Reading a BON domain's surface through a nanobody

The target is a BON domain-containing protein from the bacterium Pontibacter, and the sequence used here may be just one domain of it. BON domains are small folds that pack helices against a sheet of strands.

Target sequence: MGKRQIRIYRNQLADHLPDLLQQLTVQVVLRNRVVVQGVLQHVSVQELELLDGRRHKHTIPVPEVEEVIYDIEAPY

The binder is a nanobody, a single antibody domain that reaches its target mainly through three loops, CDR1, CDR2 and CDR3. Its residues are numbered straight along the chain, not by an antibody scheme.

Starting nanobody: EVQLVESGGGQVETGGSLRLSCQASGSTDSINRMAWFRQRPGKEREFVATIEVKYGSTTYGSSVKGRFTISRDNAKSTVYLQMNSLKPEDTAVYYCYAFSDTRKSWGQGTQVTVSS

The site combines two kinds of surface. One is a largely greasy helical patch with Leu17, Pro18 and Leu21, running into Gln22, Gln23 and Leu24. The other is a more polar stretch of strand, with Gln41, His42, Val43 and Glu49, plus Leu51 and Lys57. Every structure and every binding effect described here is computed; plausible as they may be, none has been measured. Each variant is compared with the incumbent, the best design so far, which at the outset is the starting nanobody.

The first variant is N32R + S57R. In the incumbent, Asn32 in CDR1 packs against the target's Gln41, while Ser57 in CDR2 only grazes His42. The double variant is a much poorer predicted binder, and the incumbent stays. The model no longer places either arginine with confidence. Two long, positively charged side chains may be hard to fit here, but the pair can't be separated.

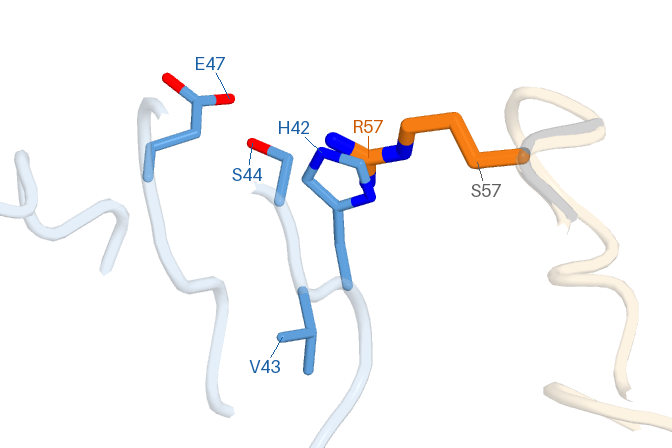
S57R laid onto the earlier design's pose, with the old side chain gray, the new one orange and the target's His42, Val43, Ser44 and Glu47 blue. In every panel, a dashed line is a polar contact in that particular model; the text follows the consensus of the predictions, so the two can differ.

Next comes R33K, also in CDR1. Arg33 hydrogen-bonds to the backbone of the target's Leu21, Gln23 and Leu40, bridging helix end and strand. This variant scores far below the incumbent, which is kept, and its pose is uncertain. Lysine keeps the positive charge but can form fewer hydrogen bonds than arginine, which probably leaves some of those backbone groups unsatisfied.

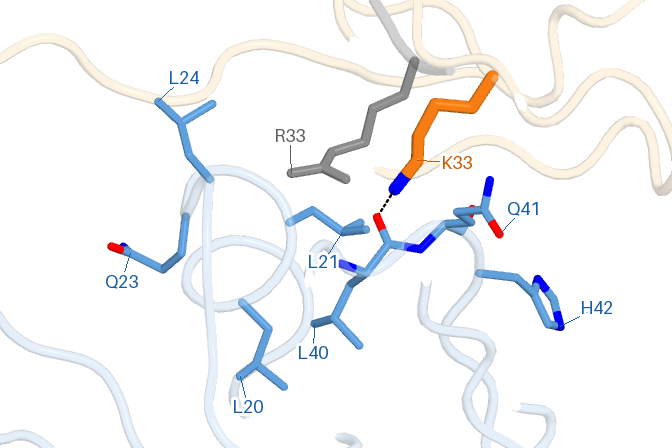
R33K beside the target's Leu21, Gln23, Leu40 and Gln41.

Y55Q + D101I changes two loops. Tyr55, in CDR2, packs on the target's His42 and Glu49 and hydrogen-bonds to Glu49. Asp101, in CDR3, packs on Leu51 and forms a salt bridge with Arg55 of the target. Predicted binding is greatly reduced, so neither mutation is carried forward. No reliable contacts emerge for the new residues. Isoleucine can't replace the aspartate's charge and glutamine lacks the tyrosine's ring, though the result doesn't say which loss matters more.

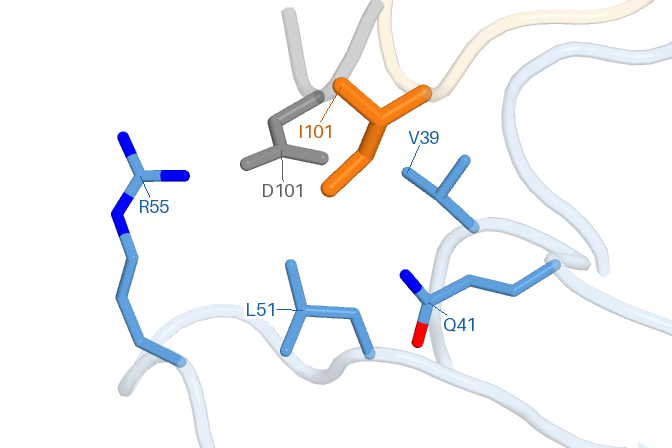
D101I near the target's Val39, Gln41, Leu51 and Arg55.

Y55F is a finer test of the same tyrosine: it keeps the aromatic ring and removes only the hydroxyl, and with it the means to hydrogen-bond to Glu49. The variant is expected to bind much less well than the incumbent, which remains in place. The model can't settle on a pose, but the small size of the change suggests that the hydroxyl matters beside this acidic residue.

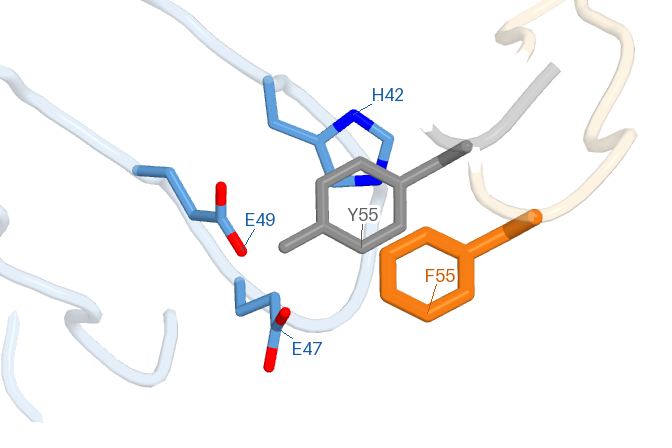
Y55F facing the target's His42, Glu47 and Glu49.

R33F + Y55I replaces both the arginine that reaches the target's backbone and the tyrosine that meets His42 and Glu49. It falls far below the incumbent, and both mutations are dropped. Again the predicted pose is unreliable. Both new side chains are purely hydrophobic, so the hydrogen bonds of the originals are probably lost together; their separate shares are unknown.

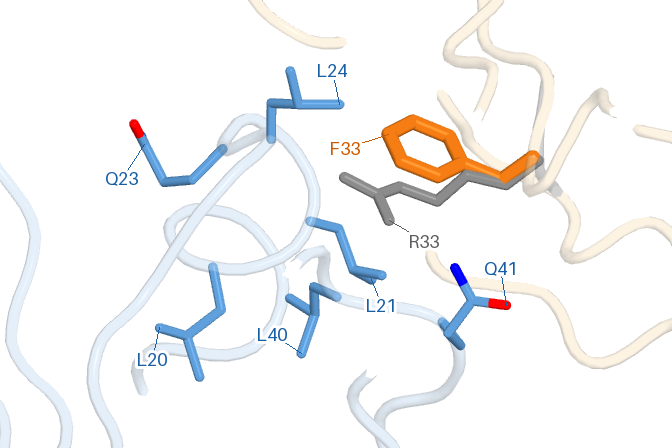
R33F laid onto the earlier design's pose, near the target's Leu21, Gln23, Leu40 and Gln41.

F99T moves to CDR3, where Phe99 packs on the target's Gln22 and Leu24. The result is a much poorer predicted binder, and Phe99 stays. The new threonine has no dependable placement. It is far smaller than phenylalanine, so a likely cause is that it covers too little of this surface.

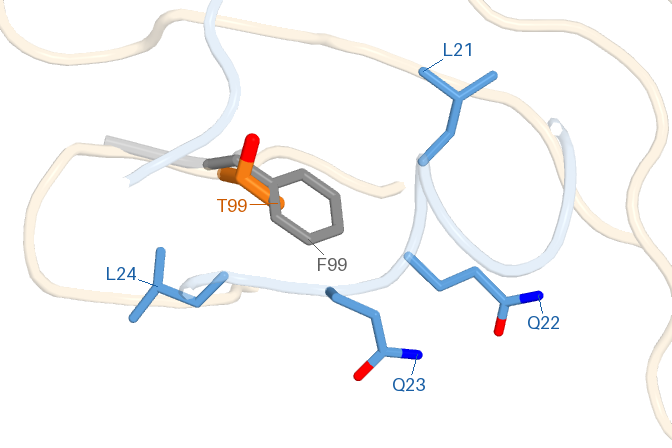
F99T close to the target's Leu21, Gln22, Gln23 and Leu24.

D101Q tests Asp101 alone, the residue that packs on the target's Leu51 and pairs with its Arg55. Predicted binding drops steeply, and the aspartate is retained. The interface isn't confidently modelled. Glutamine is polar but uncharged, so it can't form a salt bridge with Arg55, which may explain much of the loss.

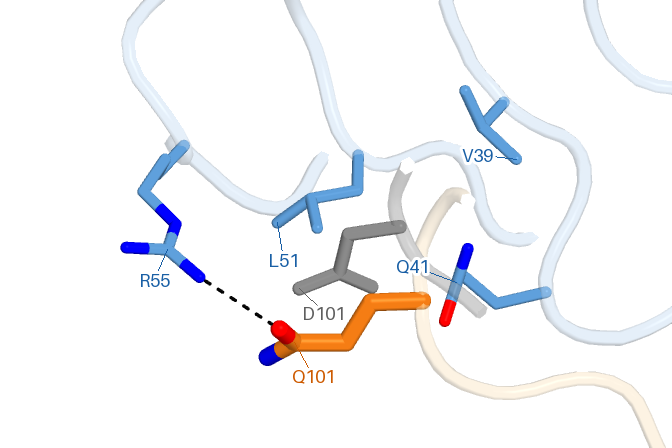
D101Q around the target's Val39, Gln41, Leu51 and Arg55.

S100Y alters the neighboring CDR3 residue. Ser100 makes only marginal contact with the target's Leu24 and Val39. The variant scores below the incumbent, a plain loss though not among the largest, and the serine is kept. No trustworthy contacts are predicted for the tyrosine. Its bulk may disturb a tightly placed loop.

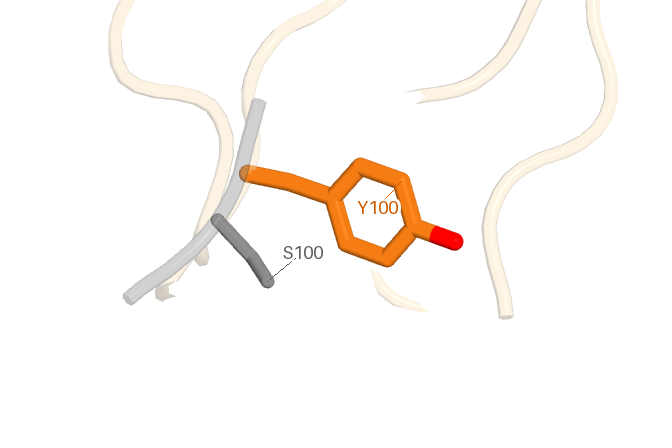
S100Y in CDR3, where no target residue is close enough to be drawn.

E52Q is a near match in shape that removes a charge. Glu52, in CDR2, packs on the target's His42, hydrogen-bonds to its side chain, and also hydrogen-bonds to the backbone of Val43. The mutation is expected to hurt, and the incumbent holds. The glutamine's position is left unresolved. Since size barely changes, the lost negative charge beside His42 is the likeliest culprit.

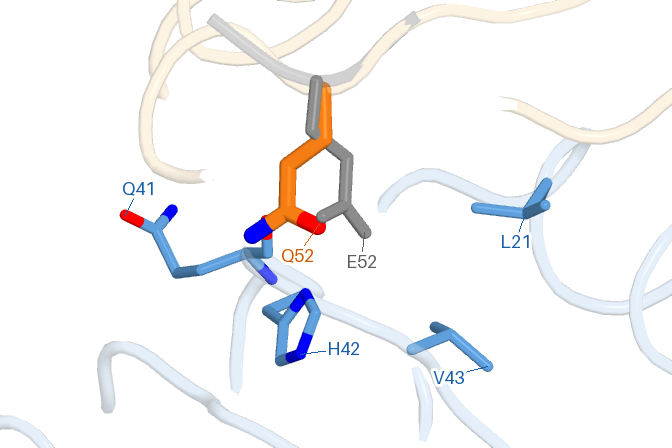
E52Q laid onto the earlier design's pose, near the target's Leu21, Gln41, His42 and Val43.

S100M returns to the serine that lightly touches Leu24 and Val39, this time with a flexible, greasy side chain. It too is a poorer predicted binder, and Ser100 survives. The pose is again uncertain. Methionine and tyrosine differ in character but are both much larger than serine, so size is a reasonable suspect.

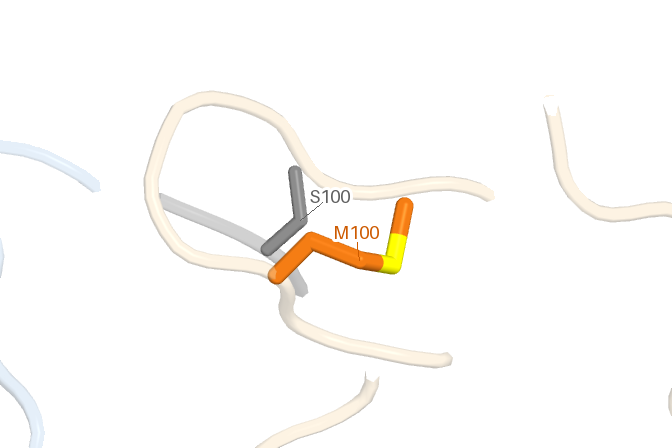
S100M in CDR3, where no target residue is close enough to be drawn.

R33Y + K104R pairs CDR1 with CDR3. Arg33 hydrogen-bonds to the backbone of Leu21, Gln23 and Leu40; Lys104 only brushes the target's Gln22. Predicted binding is greatly improved, and both mutations enter the incumbent. Tyr33 now packs on Leu17, Leu21 and His42 and hydrogen-bonds to the backbone of Val43, while Arg104 packs on Gln22 and hydrogen-bonds to its backbone. The binder's Tyr97 also gains packing and a backbone hydrogen bond at Leu21. An aromatic ring suits the leucines, but the credit is shared between the two changes.

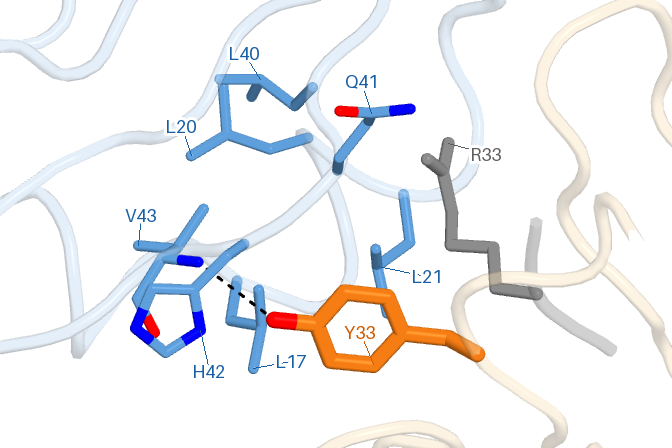
R33Y among the target's Leu17, Leu21, His42 and Val43.

Y55L asks again about Tyr55, which in the new incumbent packs on the target's His42 and still hydrogen-bonds to Glu49. The variant is far worse in prediction, and Tyr55 stays. Leucine's contacts can't be read with confidence. It is greasy but has no hydrogen-bonding group to offer Glu49, in keeping with the earlier loss from phenylalanine.

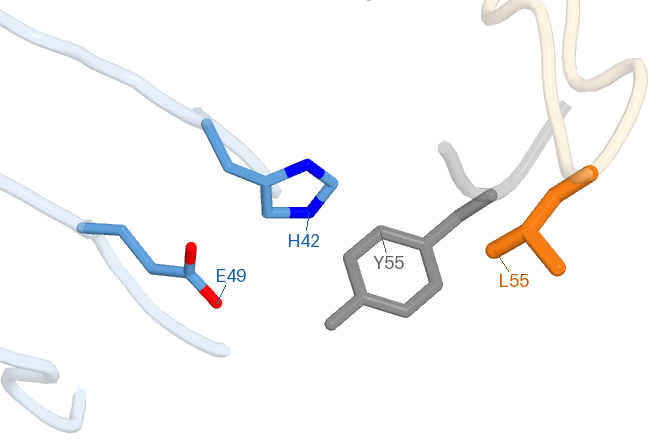
Y55L opposite the target's His42 and Glu49.

T59M lies at the far end of CDR2, where Thr59 makes only slight contact with the target's Leu17. This variant scores above the incumbent and replaces it. Met59 packs on Asp15, Leu17 and Pro18. The longer, hydrophobic side chain probably covers more of the greasy helical surface.

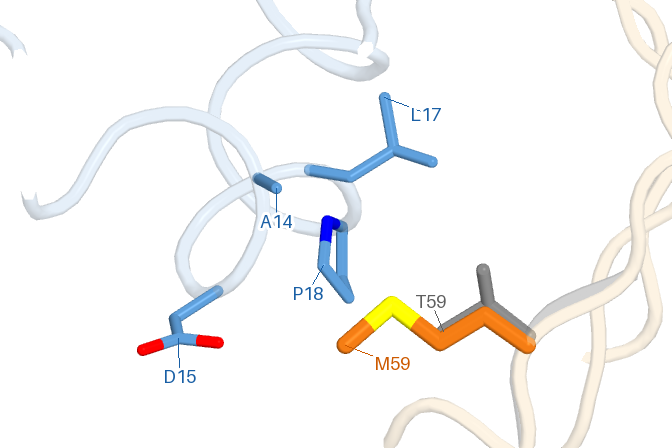
T59M against the target's Ala14, Asp15, Leu17 and Pro18.

F99Q revisits the CDR3 phenylalanine, which now packs on the target's Leu21, Leu24 and Val39. The mutation is expected to help, and Gln99 is carried forward. It keeps packing on Leu21 and adds a hydrogen bond to the backbone of Leu40, while the binder's Arg104 gains packing on Gln23. Glutamine gives up greasy contact but, unlike phenylalanine, can satisfy a polar backbone group; that trade seems to pay here.

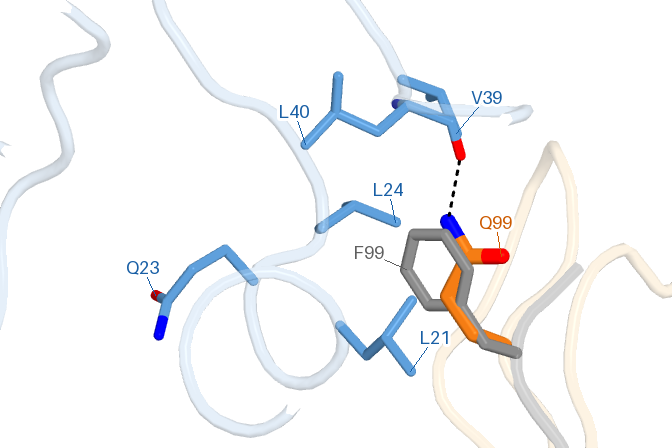
F99Q near the target's Leu21, Leu24, Val39 and Leu40.

N32S trims the CDR1 asparagine that packs on the target's Gln41. Predicted binding is reduced severely, and Asn32 is kept. Ser32 still packs on Gln41, but the binder's Asp101 gives up a hydrogen bond to Gln41 and forms a salt bridge with Arg55 instead. Serine's smaller size may loosen this corner, though these contacts alone don't account for so large a drop.

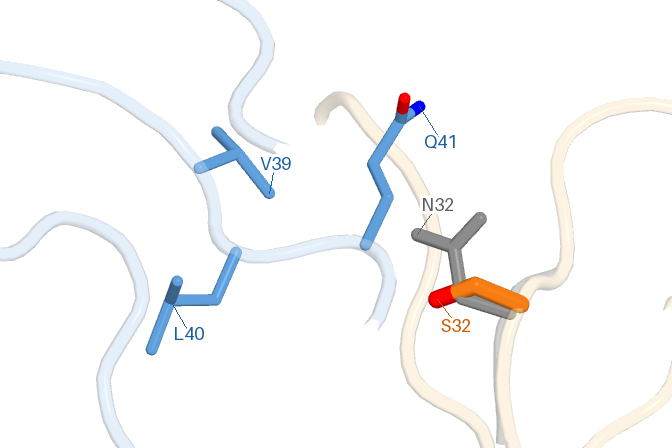
N32S beside the target's Val39, Leu40 and Gln41.

Y33R restores the original arginine at position 33 while keeping the other gains. Tyr33 packs on the target's Leu17 and Leu21 and hydrogen-bonds to the backbone of Val43. The variant is a far poorer predicted binder, so the tyrosine remains. Arg33 packs only on Leu21. Glu52 picks up a hydrogen bond to Val43's backbone, but Met59 loses Pro18 and Tyr97 loses its packing on Leu21 and Gln22. The aromatic ring probably suits this greasy patch better than a charged chain.

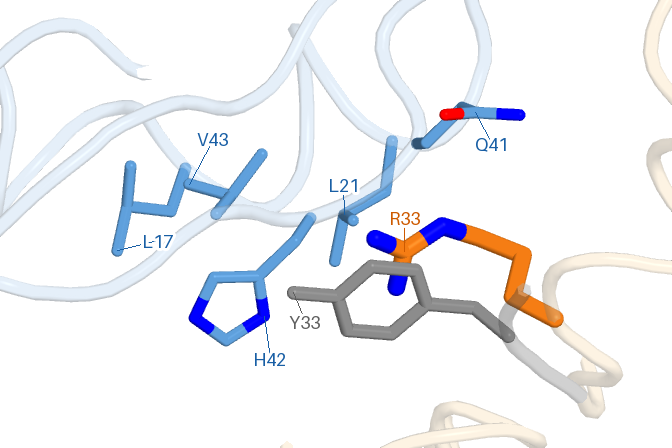
Y33R near the target's Leu17, Leu21, His42 and Val43.

The best design overall is therefore the one with R33Y + K104R + T59M + F99Q, predicted to bind far better than the starting nanobody.

Final nanobody: EVQLVESGGGQVETGGSLRLSCQASGSTDSINYMAWFRQRPGKEREFVATIEVKYGSTMYGSSVKGRFTISRDNAKSTVYLQMNSLKPEDTAVYYCYAQSDTRRSWGQGTQVTVSS

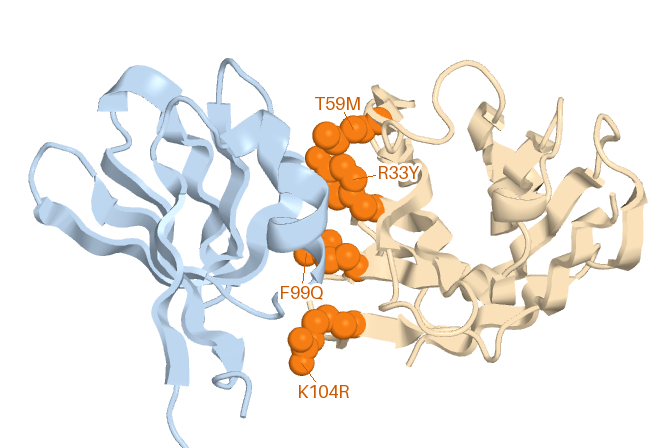
The whole final complex, with the target pale blue, the binder pale orange and the side chains that differ from the start as orange spheres.

What does this target want from a binder? Over the helical patch, the predictions favor hydrophobic reach: an aromatic tyrosine at 33, able to pack on Leu17 and Leu21 and still hydrogen-bond to Val43's backbone, and a long methionine at 59 over Leu17 and Pro18. Arginine at 104 looks promising around Gln22, but it was only tested together with R33Y.

Over the strands, they favor precise polar chemistry. Position 55 wants a tyrosine, ring and hydroxyl together, for His42 and Glu49. Position 52 wants the negative charge of glutamate by His42, and position 101 wants aspartate near Gln41, Leu51 and Arg55. Asparagine at 32 is favored over serine, for reasons only partly visible. At 99, glutamine is preferred once the other changes are in place, whereas threonine did poorly in the original setting.

The predictions advise against stripping hydrogen-bonding groups from 55, neutralizing 52 or 101, or enlarging Ser100. Adding positive charge at 32 and 57 together also looks unwise, though which of the two does the harm remains open.